# Changing a nanobody against a bacterial epimerase

The target was bacterial dTDP-4-dehydrorhamnose 3,5-epimerase: MSYKDFTVEKSKVFSEVLIIKPSVSIDLRGNIFTSYNKDFYTEILPEGLDFKHDKFAESKYNVLRGLHGDTKTWKLVSCVFGEIYEVVVDMRPDSPTYLKWDAWTLNSNEYSQILIPPHFINGYYVKTEKAVFHYKLAYQGGYIDANEQITVGWNASRLKIEWPCENPILQARDVK

The starting binder was a nanobody (VHH): EVQLVESGGGLVQAGGSLRLSCVASGITSNLDYAAWYRQPPGNERDWVATILRKLILYADSVKGRFTVSRDNAKNTLYLQMNSLEPEDTATYYCWDDQRRIWGQGTLVTVSS

Computed backbone of the complex, before any changes:
């Protein structure tokens, strides 16, 4: 299904993770596109659940954030400036894709977004001198504290993620 | 206890059709997030189609030949398979994403 402003594909690995691509209008001044349309997501998200919380994270070259997720939050993630390597991991023990991962290069040229359901963790590596990560959050009740999140080390040997880096800049919780 | 039971498999000649059913019992809400997978003999389980509420996605190999539908009153997910090919031979499984359970599978054999 495609809305006027979006085309939709699934992850190569996961049937539940979507790549959402805006229709970008380009002219001599630059570009314009729809970054979010609530009606589109009303047909996918659980009934009554809406995105209600937005965050931006600005990071410098060689920074890696993640892997983090939780059991109730849907995330719509994008790179609004620069370029990142976005990784998603399935943390559902009984699923056909448990502990598998998929990844995308997200940037401010194509503006692709990834819709990530609950029980998946994600992280990203900053490939440019600066990048700005944006994500919208949909969850019932209160925001989940870091100590209640699913946290797995960025390079945990059981995941076998092929990151395009060797020694990224990390926060302590991401080393594990 | 929630269970998924697939049915409708069997032996069919190439070019034929089958309709698979996946009946959910013990559920208190609809089959809004579900999928069909298949496992060819001696191979890994392959994705066939996914339902994410109103969004339905198909694998390229079955697009245009297979159709998913849903009857919420009967808690049943269907897979209509047309123009079957020998490569479609597999055990077909229903996956309920909300409850994270598999059905037991139904065997489809397509003869040339």
């Amino acid at each position: 299904m495609s809305y006027k402003d979006f085309t939709v594909e699934k992850s190569k690995v996961f049937s539940e993770v979507l790549i959402i691509k805006p229709s970008v209008s380009i002219d001599l001044r630059g570009n314009i596109f729809t970054s979010y349309n609530k009606d589109f997501y009303t047909e996918i998200l659980p009934e009554g659940l809406d995105f209600k919380h937005d965050k931006f994270a600005e990071s410098k070259y060689n920074v890696l954030r993640g892997l983090h997720g939780d059991t109730k939050t849907w995330k719509l993630v994008s790179c609004v400036f620069g370029e990142i390597y976005e990784v998603v991991v399935d943390m559902r023990p009984d699923s056909p894709t448990y502990l598998k991962w998929d990844a995308w290069t997200l940037n401010s040229n194509e503006y692709s977004q990834i819709l990530i359901p609950p029980h998946f963790i994600n992280g990203y590596y900053v490939k440019t001198e600066k990048a700005v990560f944006h994500y919208k959050l949909a969850y019932q009740g209160g925001y989940i504290d870091a100590n209640e999140q699913i946290t797995v080390g960025w390079n945990a040997s059981r995941l076998k993620i092929e990151w395009p880096c060797e020694n990224p800049i990390l926060q302590a919780r991401d080393v594990k | 206890e929630v269970q998924l039971v697939e049915s409708g498999g069997g032996l069919v000649q190439a070019g034929g059709s089958l309709r698979l059913s996946c009946v959910a019992s013990g559920i208190t809400s609809n089959l809004d997030y579900a999928a069909w997978y298949r496992q060819p003999p001696g191979n890994e389980r392959d994705w066939v189609a996914t339902i994410l509420r109103k969004l339905i996605l198909y694998a390229d190999s079955v697009k245009g030949r297979f159709t998913v539908s849903r009857d919420n009153a009967k808690n049943t997910l269907y897979l209509q398979m047309n123009s079957l090919e020998p490569e479609d031979t597999a055990t077909y499984y229903c996956w309920d994403d909300q409850r994270r359970i598999w059905g037991q599978g139904t065997l489809v054999t397509v003869s040339s």

Numbering runs sequentially along each chain rather than following an antibody scheme. All structures and binding effects here were computed, not measured.

The nanobody's CDR1 and CDR2 loops met the target's Thr42 to Glu47, the end of a helix and the following loop, with nearby Leu18 and Trp74. CDR2 also reached target Lys10, Ser15 and Glu16, while CDR3 and framework aromatics covered the target loop from Arg92 to Pro96. Each variant was made from, and compared with, the best design so far.

## Variant 1

Tyr33Ser in CDR1 and Leu55Thr in CDR2 made binding far less likely, by the model. Tyr33 had rested against target Pro46 and Trp74 and hydrogen-bonded to the Ile44 backbone, while Leu55 touched target Met1, Leu18 and Ile44. No reliable pose emerged, perhaps because the small polar replacements left these nonpolar patches uncovered.

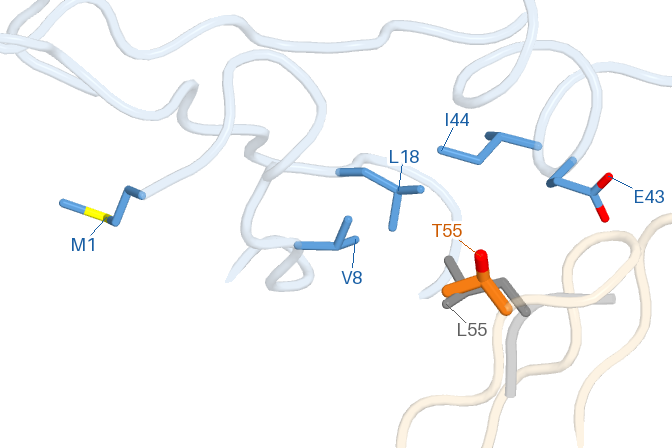
Leu55Thr near target Met1, Leu18 and Ile44, with the old side chain gray, the new one orange and target residues blue. Each close-up shows one of several predicted models, with close polar atoms joined by dashes; the text follows the consensus of the predictions, so the two can differ.

## Variant 2

With Tyr33Gln and the CDR2 change Leu57Met, the model judged the nanobody less likely to bind. Gln33 still touched target Trp74 but lost Pro46 and the backbone hydrogen bond. Met57 reached target Glu9 as well as Lys10, apparently without compensating.

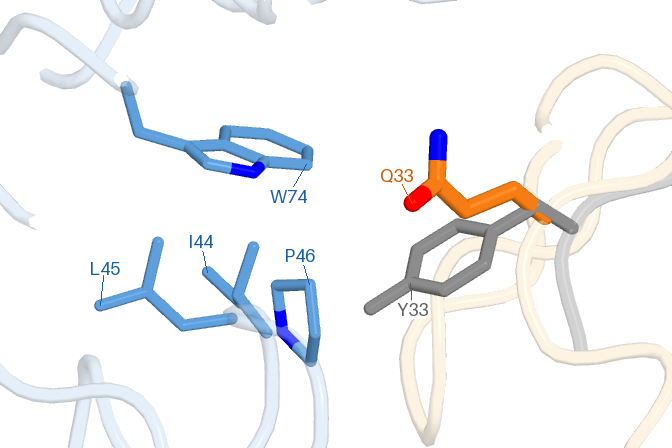
Tyr33Gln beside target Ile44, Pro46 and Trp74.

## Variant 3

Arg53Asn and Leu57Thr, both in CDR2, gave a variant more likely to bind, by the model, and both were carried forward. Asn53 kept arginine's hydrogen bond to the target Leu45 backbone and nestled against Glu43 and Ile44, giving up Thr42, Pro46 and Glu47. Thr57 lost its steady contact with target Lys10. These contacts do not explain the gain.

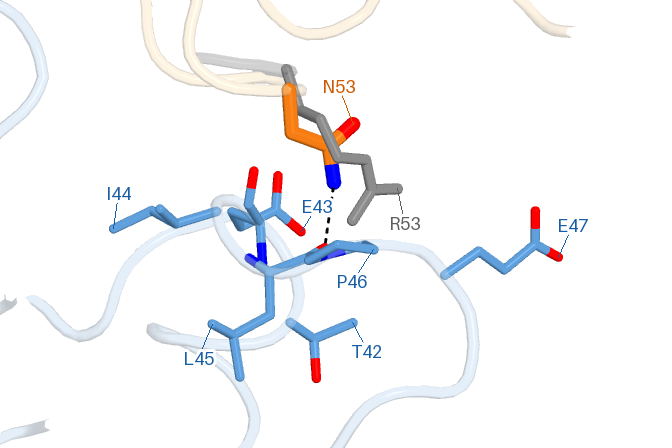
Arg53Asn along target Thr42 to Glu47.

## Variant 4

Tyr33Asn with Thr50Ile in CDR2 was predicted to be far less likely to bind. The model could not place it with confidence. Asparagine offered less surface to target Pro46 and Trp74, and isoleucine lacked the hydroxyl for Thr50's hydrogen bond to target Ser15, so either could have been responsible.

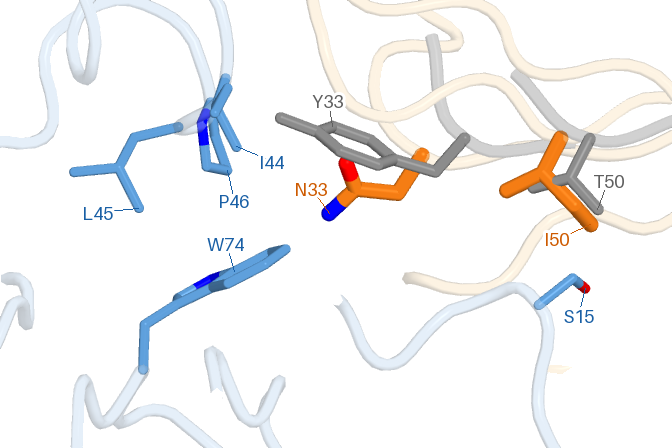
Tyr33Asn and Thr50Ile with target Ser15, Pro46 and Trp74.

## Variant 5

Combining Thr50Gln and Leu52Tyr in CDR2 with Asp97Gln in CDR3 lowered the modelled likelihood of binding. Gln50 and Tyr52 added hydrogen bonds to the backbone of target Ser15 and Glu16, respectively, and the ring reached Ile44 and Trp74. However, binder Leu55 lost target Leu18, and the salt bridge from position 97 to target Arg92 disappeared. New hydrogen bonds did not guarantee an improvement.

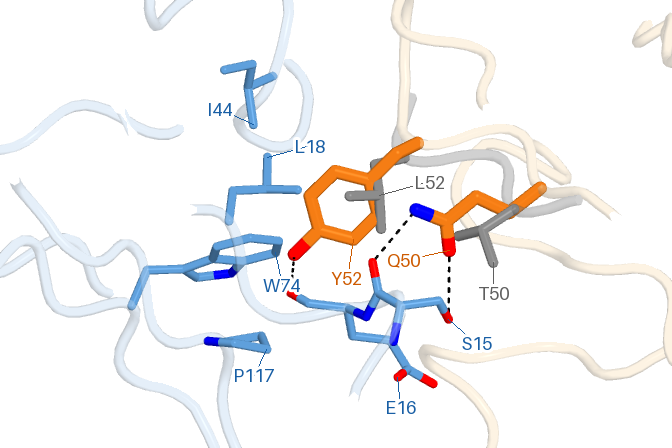
Leu52Tyr and Thr50Gln near target Ser15, Glu16, Leu18 and Trp74.

## Variant 6

After Thr50Val and Lys54Arg in CDR2, binding was far less likely, by the model. Arg54 kept lysine's contacts with target Glu43 and added a salt bridge to Glu47. Valine matched threonine's shape but lost the hydrogen bond to target Ser15, a plausible cost, and binder Leu55 again left target Leu18.

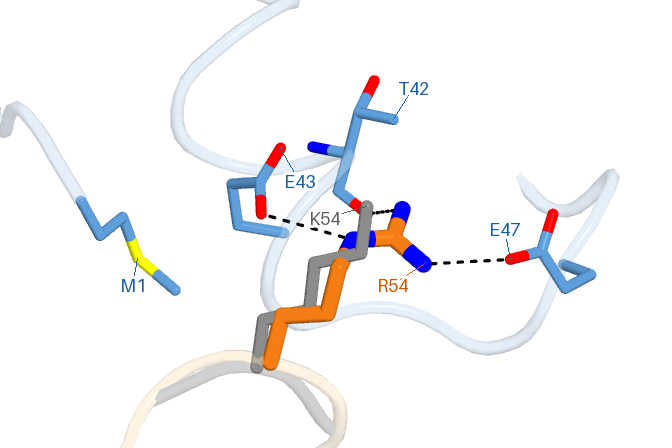
Lys54Arg with target Thr42, Glu43 and Glu47.

## Variant 7

Leu52Ala, Asn53Asp and the CDR3 change Arg100Met left the nanobody far less likely to bind in the prediction. No dependable pose was found. Alanine probably could not replace leucine against target Glu16 and Leu18, while aspartate put a negative charge where Asn53 had touched target Glu43. Arg100 had lain against target Arg92.

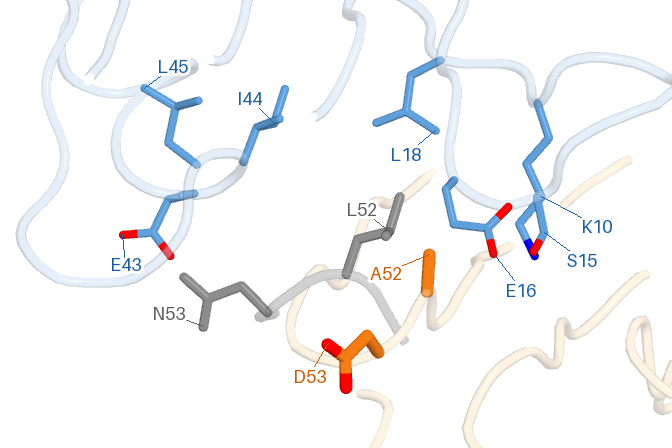
Leu52Ala and Asn53Asp near target Glu16, Leu18 and Glu43.

## Variant 8

Tyr33Arg, Asp97Gln and Arg100Phe left the computed likelihood of binding about unchanged, and were not kept. Arg33 retained target Pro46 and the Ile44 backbone bond but lost Trp74. Gln97 traded the salt bridge with target Arg92 for contact with Glu16, and Phe100 touched target His119 as well as Arg92. Gains and losses may have cancelled.

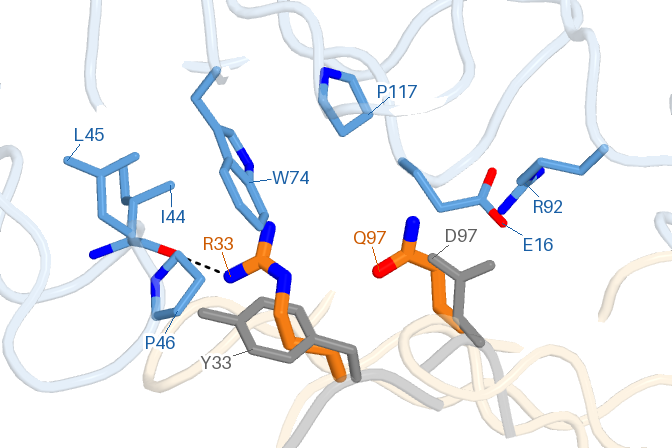
Tyr33Arg and Asp97Gln with target Glu16, Ile44, Pro46 and Arg92.

## Variant 9

The model rated Tyr33Ser with Leu55Asn far less likely to bind. As in variant 1, the pose was unreliable, and small polar residues had replaced the side chains covering target Pro46, Trp74, Leu18 and Ile44.

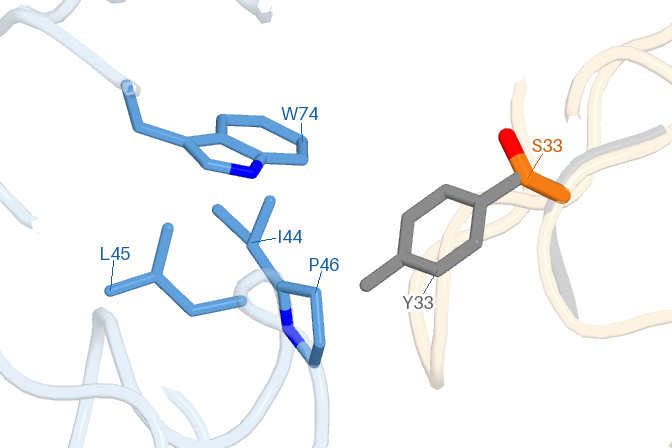
Tyr33Ser, laid onto the earlier design's pose, beside target Pro46 and Trp74.

## Variant 10

Asn53Phe, Lys54Asn and the CDR3 change Trp95Val sharply reduced the predicted likelihood of binding. Without a trustworthy pose, the cause remained uncertain. The changes put a bulky ring by the target Leu45 backbone, removed the charge paired with target Glu43, and shrank the side chain covering target Asp94 to Pro96.

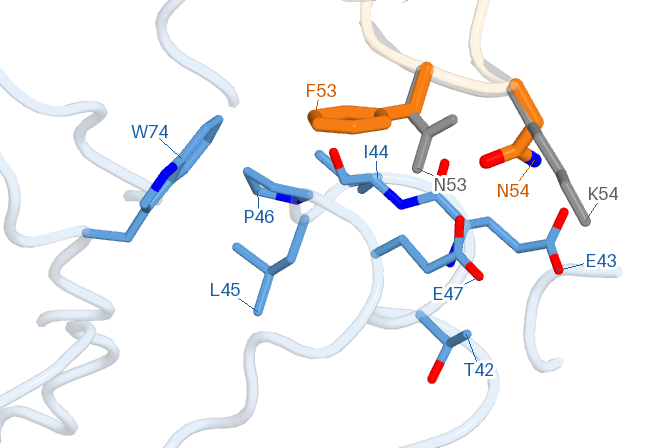
Asn53Phe and Lys54Asn, laid onto the earlier design's pose, along target Thr42 to Glu47.

## Variant 11

Asp32Asn in CDR1, Asp97Ile and Arg100Leu made the nanobody more likely to bind, by the model, and all were kept. Ile97 lay against target Glu16, giving up the Arg92 salt bridge, and Leu100 touched target Arg92 and His119. Position 32 had no steady contact before or after. Removing like charges beside Glu16 and Arg92 may have helped, although variant 8 had done so, alongside Tyr33Arg, without a net gain.

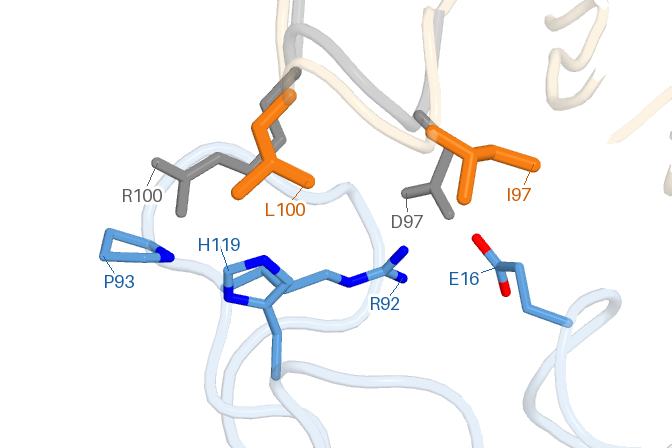
Arg100Leu and Asp97Ile near target Glu16, Arg92 and His119.

## Variant 12

With Thr50Asn and Ile97His, binding became less likely in the model. Asn50 added a hydrogen bond to the target Ser15 backbone, and His97 added one to target Glu16. The contacts did not account for the decline, though polar groups must shed water to form such bonds.

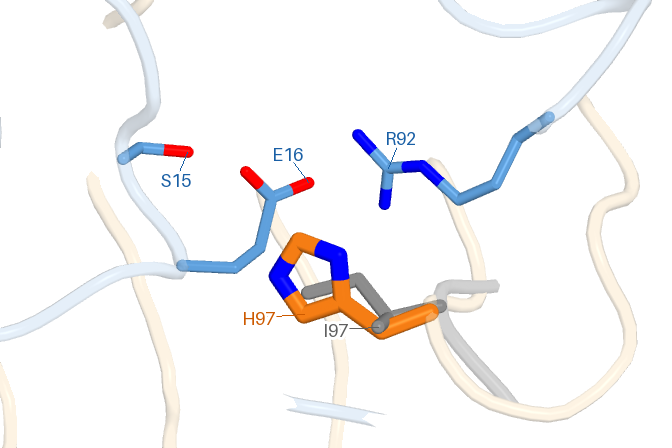
Ile97His with target Ser15, Glu16 and Arg92.

## Variant 13

Tyr33Val and the CDR3 change Gln98Lys produced a variant far less likely to bind, by the model. Val33 still touched target Pro46 and Trp74 but lost tyrosine's hydrogen bonds to the Ile44 and Leu45 backbone. Position 98 went from grazing target Pro46 to grazing His119. Either the smaller side chain or the added charge could have been costly.

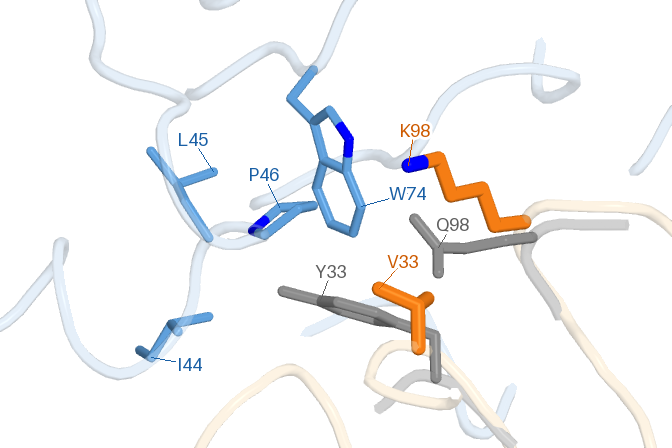
Tyr33Val and Gln98Lys with target Ile44, Pro46 and Trp74.

## Variant 14

Thr57Asp with Trp95Tyr was less likely to bind, according to the model. Position 57 only brushed target Lys10 in either form. Trp95 had lain against target Asp94 and Ser95, whereas the smaller tyrosine scarcely reached Arg92, suggesting that this loop suited the larger ring.

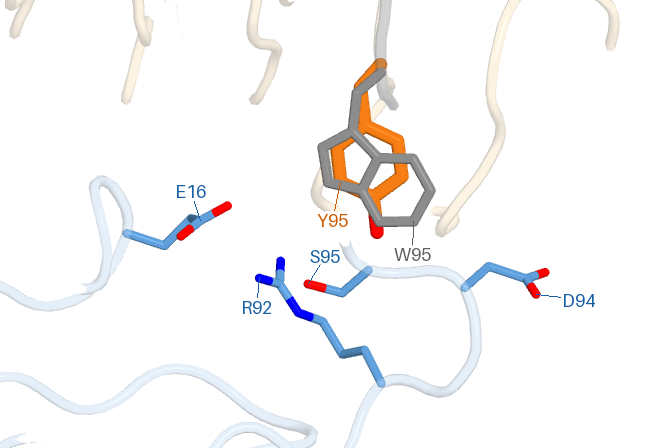
Trp95Tyr near target Arg92, Asp94 and Ser95.

## Variant 15

For Thr50Lys, Asn53Glu and Leu100Ser, the model found binding far less likely. It gave no convincing pose. Lysine may have crowded target Ser15, glutamate brought a like charge toward target Glu43, and serine offered little to cover target Arg92 and His119.

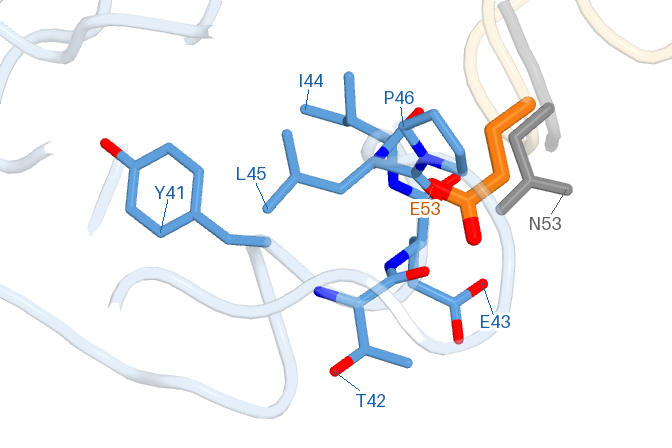
Asn53Glu, laid onto the earlier design's pose, near target Thr42, Glu43 and Leu45.

## Variant 16

Leu52Phe and Leu55Glu made predicted binding less likely. Both leucines had touched target Leu18, but the nanobody now adopted a different pose, with Phe52 against target Thr71, Met91, Pro93 and His119, and Glu55 hydrogen-bonded to His119. Added bulk and charge may have fitted the original patch poorly.

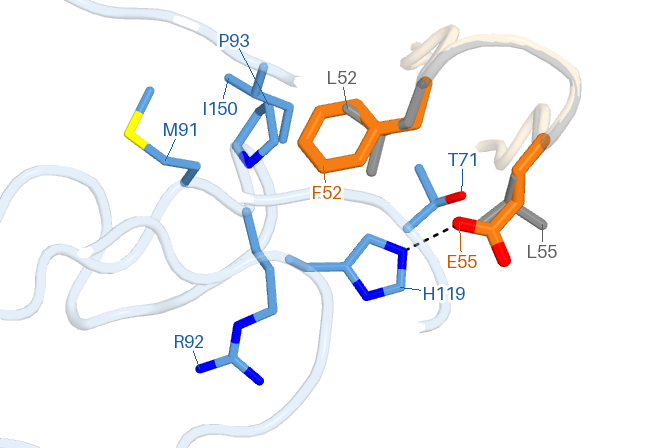
Leu52Phe and Leu55Glu, with the old binder laid onto the new pose, near target Met91, Pro93 and His119.

## Variant 17

With Tyr33Ile and Thr57Leu, the nanobody was more likely to bind, by the model, and both were carried forward. Ile33 kept target Pro46 and Trp74 without tyrosine's backbone bonds, so those bonds appeared dispensable. Leu57, the original residue, lightly touched target Lys10, Ser15 and Leu18. Binder Asn32 also gained target Glu47, and binder Leu55 gained Ile44. A better nonpolar fit was plausible, but neither change was tested alone.

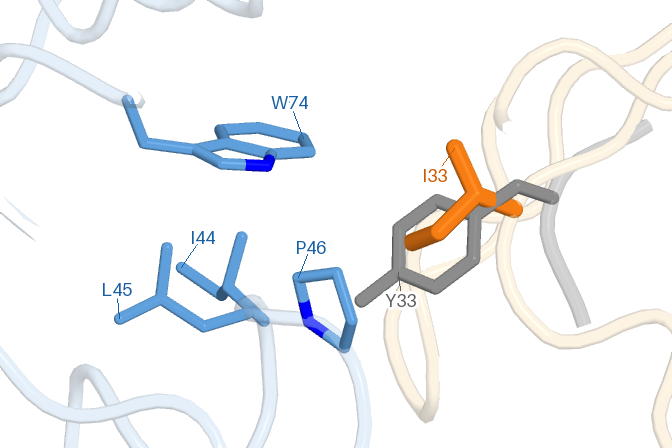
Tyr33Ile beside target Ile44, Pro46 and Trp74.

## Variant 18

Asn30Arg in CDR1 with Leu100Asn made binding far less likely, by the model. Arg30 turned a hydrogen bond with target Glu47 into a salt bridge, but Asn100 lost target His119 and only skimmed Arg92 and Asp94. Binder Asn32 also left target Glu47, and binder Trp47 lost its hydrogen bond to target Ser15. These losses probably outweighed the new charge pair.

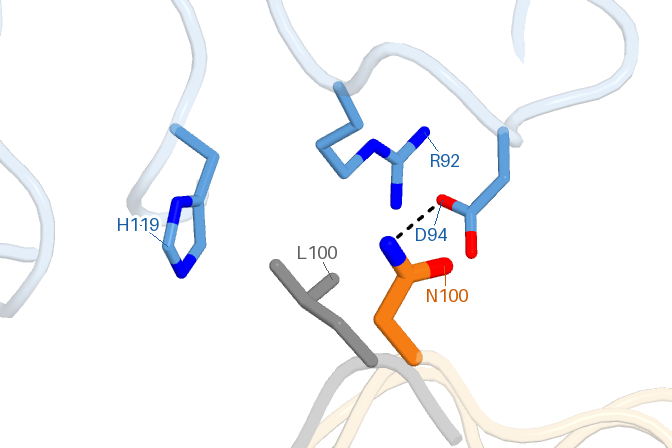
Leu100Asn with target Arg92, Asp94 and His119.

## The final design and what the target favors

Variant 17 was the best overall: EVQLVESGGGLVQAGGSLRLSCVASGITSNLNIAAWYRQPPGNERDWVATILNKLILYADSVKGRFTVSRDNAKNTLYLQMNSLEPEDTATYYCWDIQRLIWGQGTLVTVSS

It carried Asp32Asn, Tyr33Ile, Arg53Asn, Asp97Ile and Arg100Leu. By the model, it was far more likely to bind than the starting nanobody, and its interface was confidently predicted.

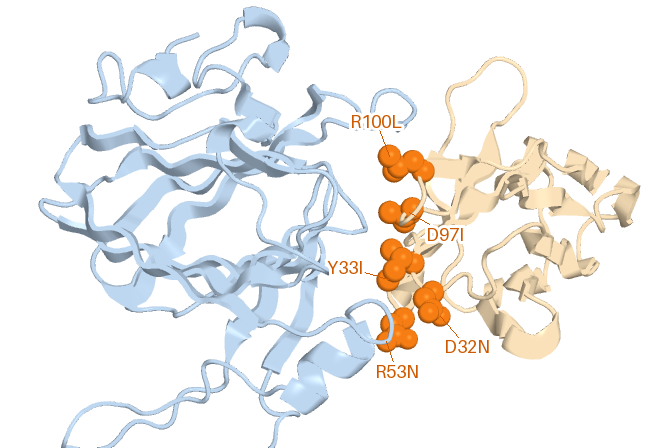
The final complex, with the target pale blue, the binder pale orange and side chains that differ from the start as orange spheres.

Because changes always came in groups, preferences at single positions remain inferences. The predictions favored nonpolar cover from the binder: Ile33 on target Pro46 and Trp74, Leu52 and Leu55 on target Leu18 and Ile44, Leu100 on target Arg92 and His119, and a large Trp95 on the loop around target Ser95. Binder framework residues Tyr37, Trp47 and Trp102, never varied, completed the interface.

The favored polar contacts were binder Thr50 with target Ser15, a neutral Asn53 with the target Thr42 and Leu45 backbone, Lys54 with target Glu43, and Asn30 with target Glu47. The predictions argued against replacing Thr50, placing acids at binder positions 53 or 55, using small polar residues at 33, 55 or 100, and trading nonpolar contact for an extra hydrogen bond or salt bridge.